Q: The target is an ArsR-family helix-turn-helix transcriptional regulator from Geotalea: MTVEEQALLIRILGHPVRLRIVTELGDRCVCVKEMWQHLCLPQAVVSQHLKVLKESGIVTARREGTRVCYSLQAELMAELVTVLSPRKVPAPCASDPSGRQ

The starting nanobody is: QVQLQESGGGLVQAGGSLRLSCAASGNIGSSPFLGWYRQAPGKERELVASIVGDDETDYADSVKGRFTISRDNAKNTVYLQMNSLKPEDTAVYYCAAYLWYSSSSGGTTGGAGLYWGQGTQVTVSS

Modelled complex:
């Protein structure tokens, strides 16, 4: 991913409702009705944010009978966690070595 | 596979207005992110206006109240209305759309990611 793509995905996650959905999902598959109940939000609101998350690739949907259940896209999330993790060695300033001294 | 083409740029006096258009060759109605970026000479590219989902708009502080992003899904087009233009708004303006496809069958075939137009020059003279 480019830095612009990383920043965009982080911006998408920066909405309180979308962040709560991601937290609700964790490492599990959670059906949408359960999410409405836990988040205490209208179905339309949760569905709108799930659409954004799905279209961005942050979540995936799976049908389980008459229910739709969601899970995090683990590979994408792992990359974003790496981007946000504290670094032990300072990163170069915009690939400019002058900032390393 | 989506191609974006900006138009509507040009030279305008300070205080004037321009309307930028971004026509897409593919369907951008399912894009979770549509945005306008700008880059002035010697500066970093910056996001100036965006739509997340259907109607979640946001603006850079420097353009808030002066610029308005909109979309017309029937025309597959994104707009940027720029009012009260200042010399500091002089830049190349780029349209961008994010697309994700759920197939992992290539990963690197250029299907997923942020797509960019070629840019349109806006010059605001004082």
């Amino acid at each position: 991913m480019t830095v612009e793509e990383q920043a965009l995905l982080i911006r998408i996650l920066g909405h309180p409702v979308r962040l709560r959905i991601v937290t609700e999902l964790g490492d599990r598959c959670v059906c949408v009705k359960e999410m409405w109940q836990h988040l205490c939000l209208p179905q339309a609101v949760v569905s709108q944010h799930l659409k954004v998350l799905k279209e961005s690739g942050i979540v995936t949907a799976r049908r389980e009978g008459t229910r739709v259940c969601y899970s995090l896209q683990a590979e994408l999330m792992a990359e974003l966690v790496t981007v946000l993790s504290p670094r032990k060695v300072p990163a170069p300033c915009a690939s400019d070595p002058s900032g390393r001294q | 596979q989506v191609q974006l083409q900006e138009s509507g740029g040009g030279l305008v006096q300070a205080g004037g207005s321009l309307r930028l258009s971004c026509a897409a060759s593919g369907n951008i109605g399912s894009s979770p992110f549509l945005g306008w970026y700008r880059q002035a000479p010697g500066k970093e590219r910056e996001l100036v206006a965006s739509i997340v989902g259907d109607d979640e708009t946001d603006y850079a502080d420097s353009v808030k109240g002066r610029f308005t992003i909109s979309r017309d899904n029937a025309k597959n087009t994104v707009y940027l209305q720029m009012n009260s233009l200042k010399p500091e708004d002089t830049a190349v303006y780029y349209c961008a759309a994010y697309l994700w496809y759920s197939s992992s069958s290539g990963g690197t075939t250029g299907g997923a990611g942020l797509y960019w137009g070629q840019g349109t020059q806006v010059t605001v003279s004082s």

A: All structures and binding effects here are model predictions, and experiments might show otherwise.

Q: The first step, numbering each chain sequentially, makes four nanobody substitutions: p.Ser31Thr and p.Pro32Ala in CDR1, p.Asp55Gln in CDR2 and p.Tyr98Ser in CDR3. Pro32 rests on target Glu55 and Ser56, and Tyr98 on target Leu8, Leu9 and Ser56; the others only graze the target. What happens?

A: Predicted binding is much weaker, with no reliable pose. Removing a ring from two helical leucines plausibly costs hydrophobic packing, though no substitution is isolated.

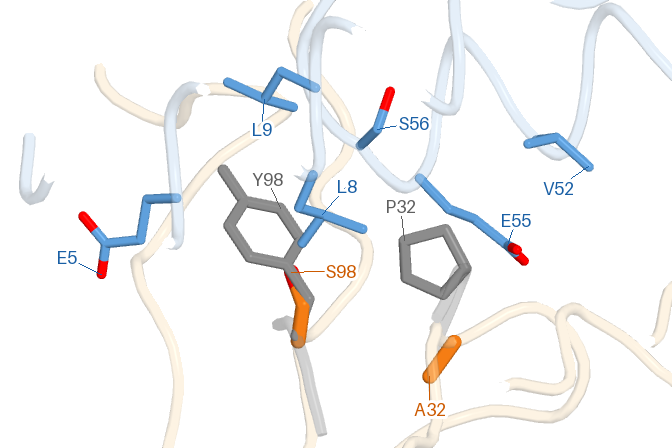
p.Tyr98Ser and p.Pro32Ala overlaid on the earlier pose near target Leu8, Leu9 and Glu55, with old side chains gray, new ones orange and target residues blue. Here and below, any dashes link polar atoms that lie close in one sampled model; only those that persist from model to model count as bonds in the text.

Q: What about p.Ser30Arg, p.Asp54Gly, p.Tyr98Phe and p.Gly113Arg? Asp54 forms a salt bridge with target Lys51, while Ser30 and Gly113 brush target Glu55 and Glu5, respectively.

A: The calculation strongly disfavors them and cannot place the nanobody confidently. Glycine cannot keep the salt bridge, which may contribute.

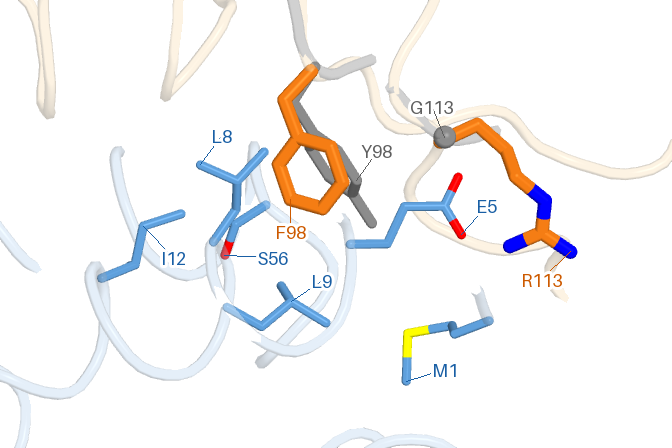
p.Tyr98Phe and p.Gly113Arg near target Glu5, Leu8 and Leu9.

Q: Suppose p.Tyr98Phe accompanies p.Trp100Tyr, where the CDR3 tryptophan lies against target Ser56 and Gly57?

A: This is a poorer predicted binder. Both new rings keep their predecessors' partners, so the contacts offer no explanation.

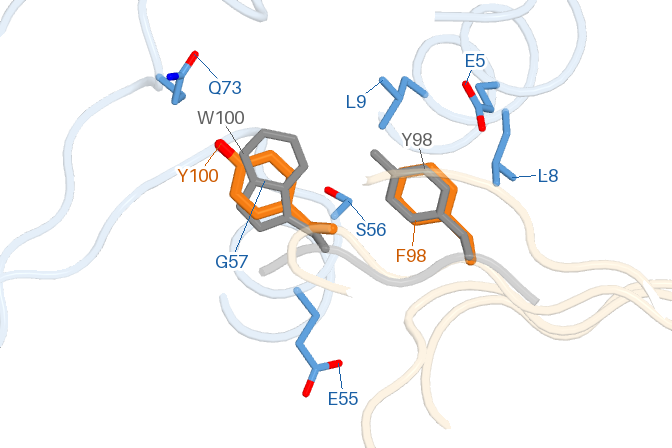
p.Tyr98Phe and p.Trp100Tyr beside target Leu8, Leu9, Ser56 and Gly57.

Q: And p.Tyr98Phe with p.Ala112Tyr, at a CDR3 position lacking any steady contact?

A: Predicted binding is reduced. Tyr112 reaches target Met1, Ser56, Gly57 and Leu76, hydrogen bonding to the Gly57 backbone. Phe98 trades target Ser56 for Glu5, and binder Ser50 bonds to target Arg11. These additions leave the decline unexplained.

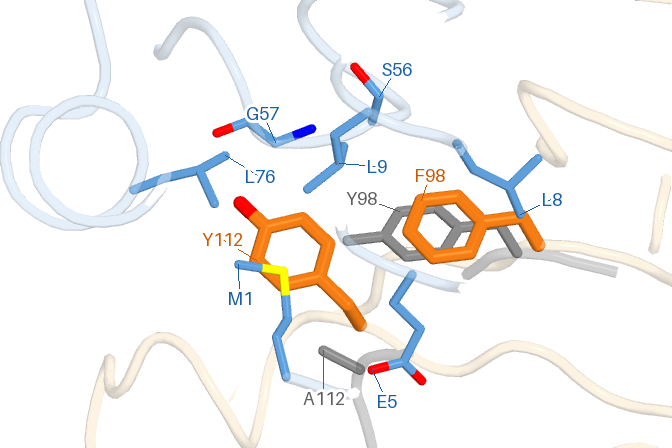
p.Tyr98Phe and p.Ala112Tyr among target Met1, Leu9, Gly57 and Leu76.

Q: Next come p.Pro32Ser, p.Gly53Glu, p.Glu56Asp and p.Tyr98Trp. In CDR2, Gly53 skims target Val52, and Glu56 pairs with target Arg18. How do they fare?

A: They are expected to reduce affinity sharply, and no dependable pose emerges. Losing the proline might loosen CDR1, or the bulkier residues might crowd the interface.

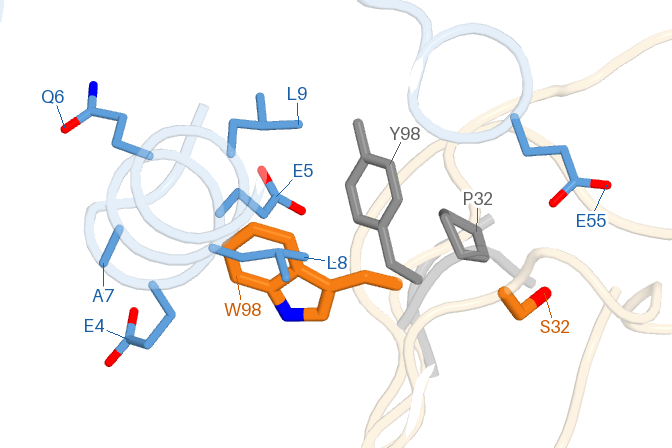
p.Tyr98Trp and p.Pro32Ser overlaid on the earlier pose near target Leu8, Leu9 and Glu55.

Q: What if p.Pro32Ser joins p.Gly53His, p.Asp55His and p.Tyr98Phe? Asp55 only just reaches target Gln48.

A: Predicted binding is far weaker, and the pose uncertain. Like the previous step, this replaces Pro32 and enlarges Gly53, so either could be responsible.

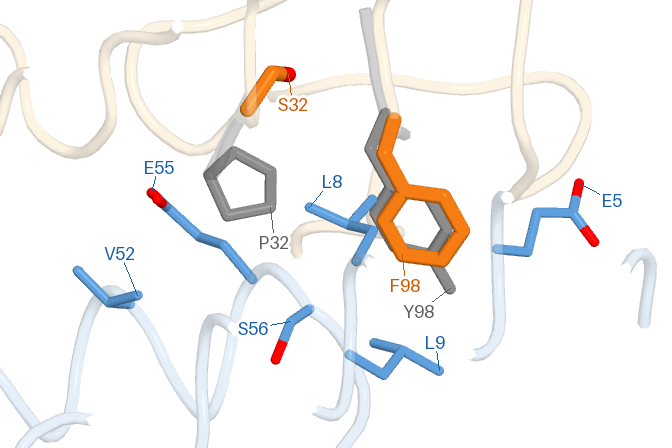
p.Tyr98Phe and p.Pro32Ser overlaid on the earlier pose near target Leu8, Leu9 and Ser56.

Q: Now p.Val52Ile is paired with p.Trp100Tyr. The CDR2 valine makes glancing contact with target Ile12, Arg18 and Val52. What is the result?

A: Predicted binding is improved, and both substitutions enter the baseline. Ile52 settles against target Arg11, Ile12 and Val52, while Tyr100 keeps the tryptophan's partners. Isoleucine's extra carbon probably fills space on this largely hydrophobic patch, though its effect is not isolated.

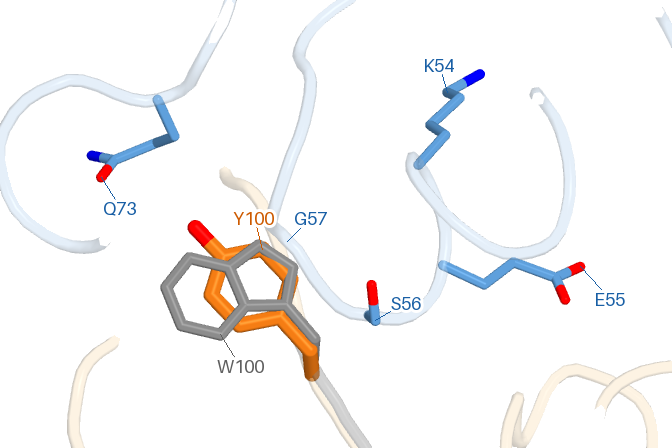
p.Trp100Tyr against target Ser56 and Gly57.

Q: On that baseline, what do p.Ser30His and p.Asp54Glu do? Ser30 grazes target Glu55, and Asp54 pairs with target Lys51.

A: Predicted binding is essentially unchanged, so neither is kept. His30 hydrogen bonds to target Glu55, and Glu54 preserves the salt bridge, suggesting that either acid can reach the flexible lysine.

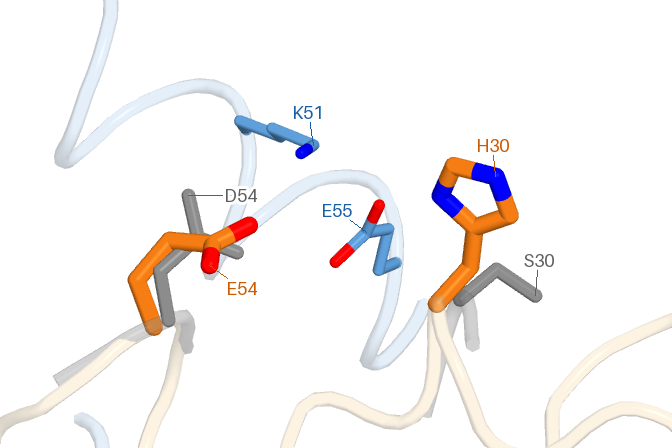
p.Ser30His and p.Asp54Glu facing target Glu55 and Lys51.

Q: Consider p.Tyr98Phe, p.Leu99Val, p.Ser103Gly and p.Ala112Tyr, all in CDR3. Only Tyr98 has steady contacts, with target Leu8, Leu9 and Ser56.

A: The calculation favors this set, which becomes the baseline. Phe98 covers target Glu5, Leu8, Leu9 and Ile12. Tyr112 spans target Met1, Glu5, Leu9, Ser56 and Leu76, hydrogen bonding to the Ser56 backbone. Binder Pro32, Phe33 and Asp55 gain contacts, while Leu114 releases target Glu5.

The same two aromatic substitutions were disfavored earlier, so context matters. Val99 and Gly103 have no steady contacts but may reshape the loop, or the inherited Ile52 and Tyr100 may help.

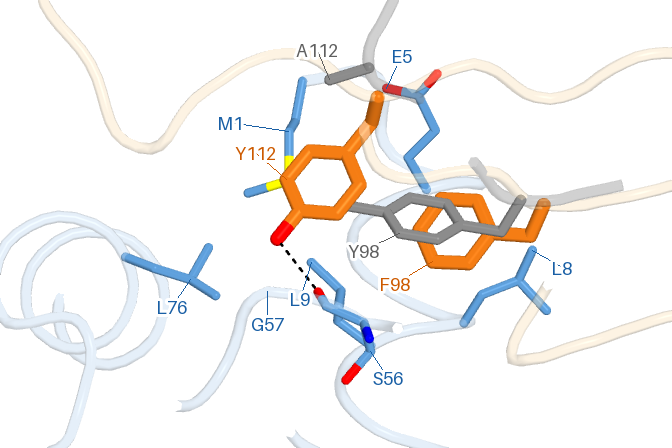
p.Tyr98Phe and p.Ala112Tyr among target Met1, Leu8, Leu9, Ser56 and Leu76.

Q: How about p.Tyr100Ser with p.Thr109His? Tyr100 lies on target Ser56 and Gly57; Thr109, also in CDR3, brushes target Glu75 and Leu76.

A: The pair is expected to reduce affinity. Neither new residue holds a contact, and binder Phe33 and Phe98 lose some packing. Serine is probably too small to cover the surface beneath the ring.

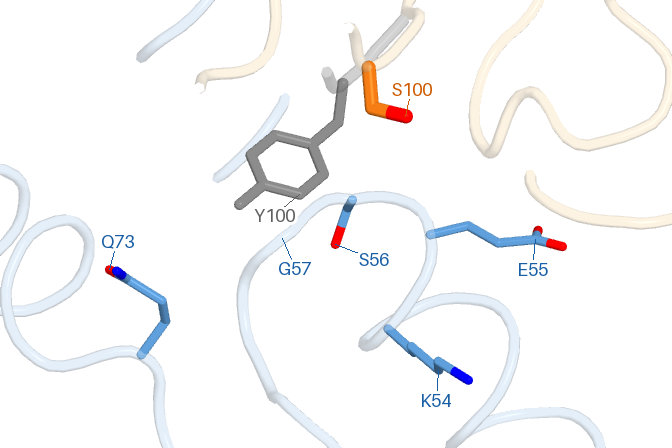
p.Tyr100Ser near target Ser56 and Gly57.

Q: And p.Tyr100Asp at that same site, with p.Phe33Leu, whose CDR1 ring rests on target Leu8 and Arg11?

A: This is a much poorer predicted binder, without a trustworthy pose. Two aromatic surfaces disappear, and aspartate may be repelled by nearby target Glu55.

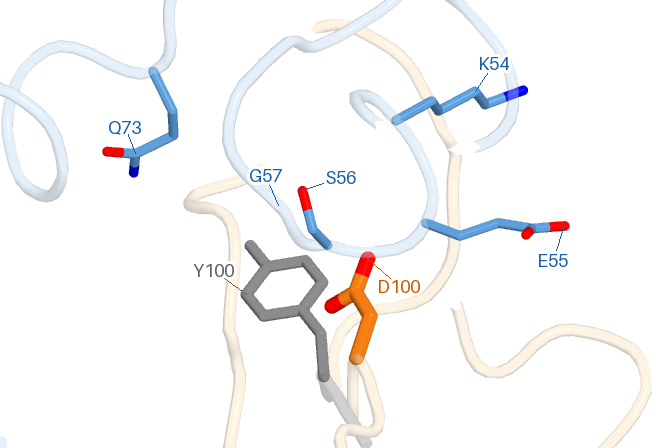
p.Tyr100Asp near target Glu55, Ser56 and Gly57.

Q: The next step combines p.Ser30His and p.Phe98Ile. Ser30 now leans on target Glu55, and Phe98 covers target Glu5, Leu8, Leu9 and Ile12. What follows?

A: Predicted binding is greatly reduced. His30 again bonds to target Glu55, but Ile98 retains only target Leu8. Since His30 appeared in a neutral step, the lost ring is the likelier cause: hydrophobicity alone seems insufficient here.

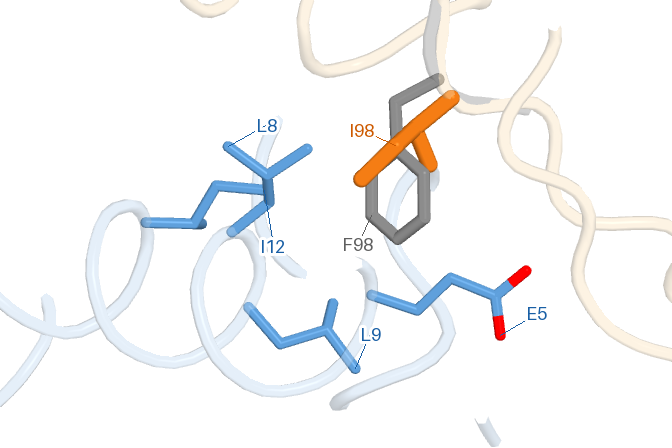
p.Phe98Ile beside target Glu5, Leu8, Leu9 and Ile12.

Q: What of p.Glu56Asp, p.Phe98Leu, p.Tyr112Arg and p.Gly113Lys? Glu56 pairs with target Arg18, both rings touch target Glu5 and Leu9 among others, and Gly113 skims target Glu5.

A: Predicted binding is weaker. Asp56 keeps the salt bridge, and Lys113 adds no firm contact. Leu98 reaches only target Leu8, while Arg112 keeps target Leu9, Leu76 and the backbone bond but loses other packing. Reduced aromatic coverage is a plausible cause.

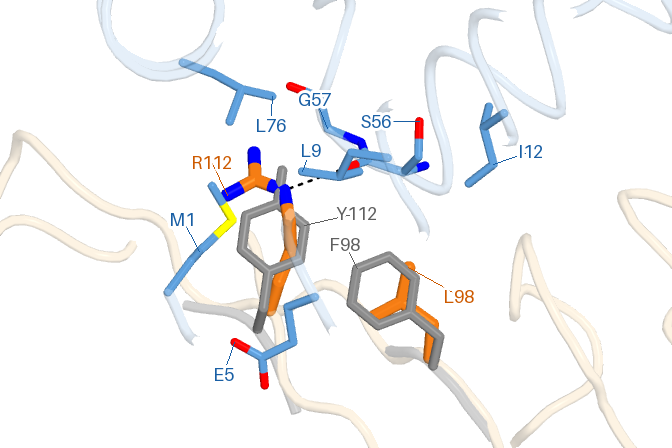
p.Tyr112Arg and p.Phe98Leu near target Met1, Leu9, Ile12 and Leu76.

Q: In CDR1, what about p.Gly29Ser and p.Ser31Ala? Gly29 has no steady contact, and Ser31 grazes target Glu55.

A: They yield a better predicted binder and are carried into the baseline. Neither steadily touches the target. Elsewhere, Tyr100 gains target Glu55 and Thr108 gains target Gln73, while Asp55 and Asp58 lose their bonds to target Gln48 and Arg11. The contacts give no clear reason; a change in loop shape is possible.

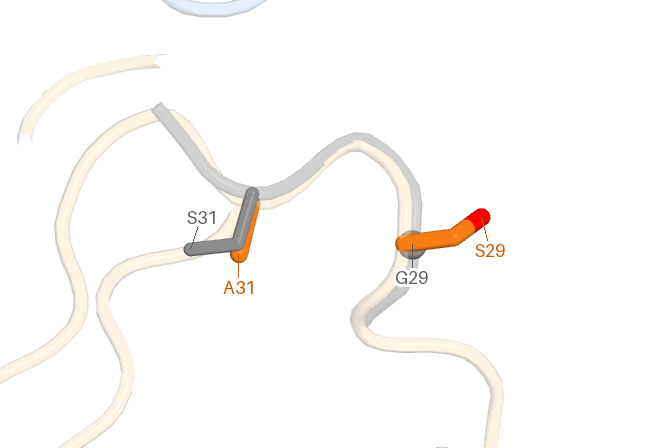
p.Gly29Ser and p.Ser31Ala, with no target residue close enough to draw.

Q: Take p.Glu56Asp and p.Tyr112Arg by themselves. Glu56 pairs with target Arg18; Tyr112 contacts target Met1, Leu9, Leu76 and Ser56, including its backbone.

A: The calculation heavily disfavors them. Asp56 maintains the salt bridge, but Arg112 holds only target Met1 and Leu76, and Thr108 leaves target Gln73. A flexible, charged chain probably suits this partly hydrophobic site less than a ring does, although the shorter acid could also contribute.

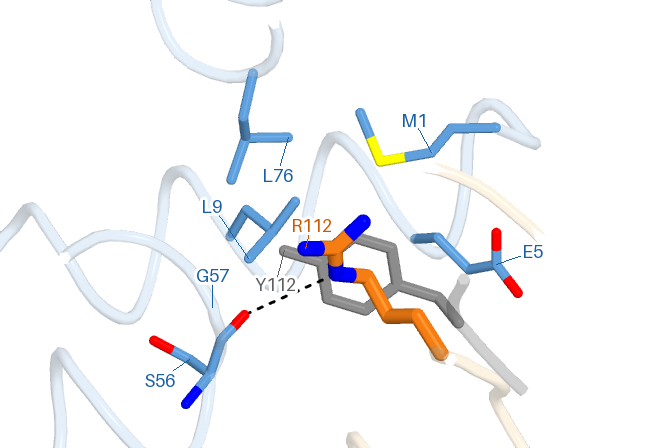
p.Tyr112Arg near target Met1, Leu9, Ser56 and Leu76.

Q: What if p.Glu56Asp and p.Tyr112Arg come with p.Thr109Ser and p.Gly113Ser, whose original residues brush target Glu75 and Glu5, respectively?

A: Predicted binding is again much weaker. Both serines remain marginal, and Asp56 keeps its partner. Arg112 lies on target Leu9, Gly57 and Leu76 and bonds to the Ser56 and Gly57 backbones. Extra hydrogen bonds apparently do not make up for the lost ring or shortened acid.

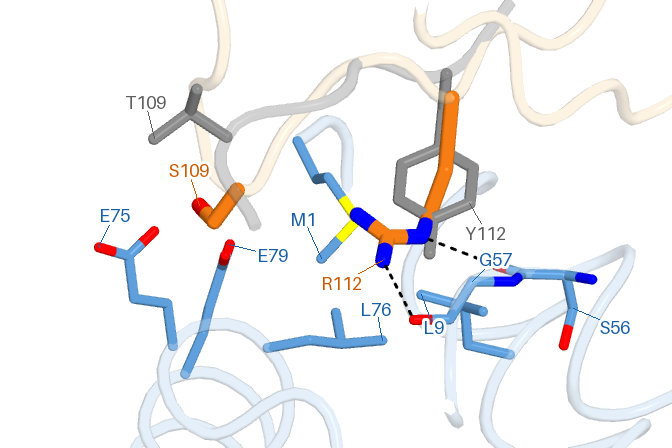
p.Tyr112Arg and p.Thr109Ser near target Ser56, Gly57, Glu75 and Leu76.

Q: Next are p.Ile52Met, p.Phe98Leu, p.Tyr112Phe and p.Leu114Ile. Ile52 sits on target Arg11 and Ile12, Leu114 on target Leu8, and the rings share target Leu9. How do these do?

A: They are expected to reduce affinity substantially, and no convincing pose is found. All remain hydrophobic, so shape may matter, as may the hydroxyl removed from Tyr112.

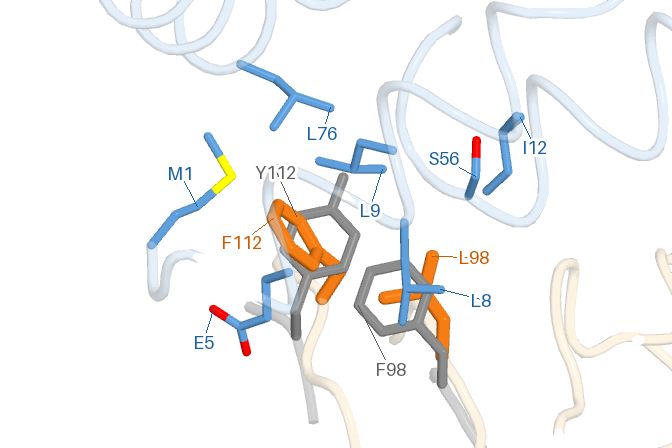
p.Tyr112Phe and p.Phe98Leu near target Leu8, Leu9, Ile12 and Ser56.

Q: And p.Pro32Arg with p.Phe98Trp? Pro32 contacts target Ile12, Glu55 and Ser56, while Phe98 covers target Glu5, Leu8, Leu9 and Ile12.

A: Predicted binding is markedly reduced. Arg32 forms a salt bridge with target Glu55 but approaches the like-charged target Lys51, which loses its bridge to binder Asp54. Trp98 bonds to the target Ser56 backbone, yet both new residues miss target Ile12. Repulsion and lost packing probably outweigh the new bonds.

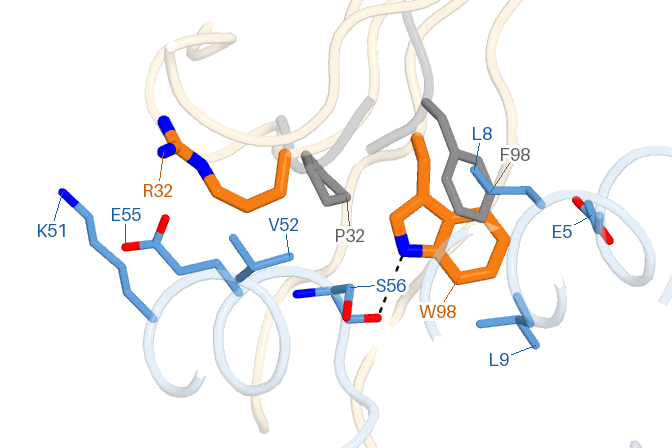
p.Phe98Trp and p.Pro32Arg near target Leu8, Lys51, Glu55 and Ser56.

Q: Which design is best overall?

A: It carries p.Gly29Ser, p.Ser31Ala, p.Val52Ile, p.Tyr98Phe, p.Leu99Val, p.Trp100Tyr, p.Ser103Gly and p.Ala112Tyr. Its predicted binding is far stronger than the starting nanobody's, with a confidently modelled interface: QVQLQESGGGLVQAGGSLRLSCAASGNISSAPFLGWYRQAPGKERELVASIIGDDETDYADSVKGRFTISRDNAKNTVYLQMNSLKPEDTAVYYCAAFVYYSGSSGGTTGGYGLYWGQGTQVTVSS

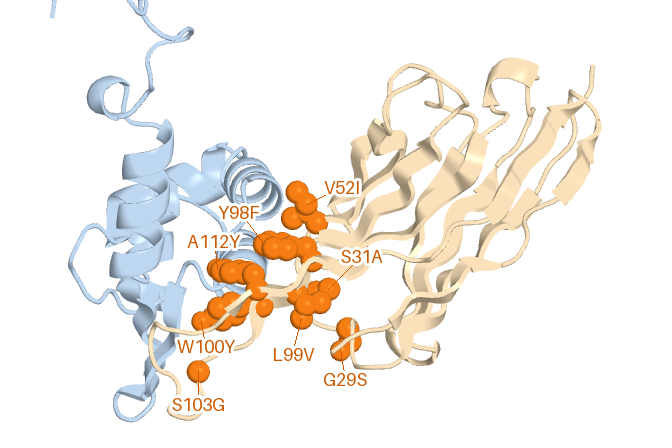
The final complex, with the target pale blue, the nanobody pale orange and side chains that differ from the start as orange spheres.

Q: What does this target want from a binder?

A: The predictions favor closely fitted hydrophobic cover for target Leu8, Leu9 and Ile12, supplied by binder Pro32, Phe33, Ile52, Phe98 and Leu114. They also favor rings beside target Ser56: Tyr100 lies along target Glu55 to Gly57, and Tyr112 reaches target Met1, Leu9 and Leu76 while bonding to the Ser56 backbone. Acids at binder positions 54 and 56 complement target Lys51 and Arg18, with either acid apparently acceptable at 54.

The calculation disfavors variants that replace Pro32, enlarge Gly53, put anything but phenylalanine or tyrosine at 98, place small polar residues at 100, or combine Arg112 with Asp56. Because substitutions always come in groups, these preferences are inferences, but added hydrogen bonds repeatedly fail to compensate for lost packing.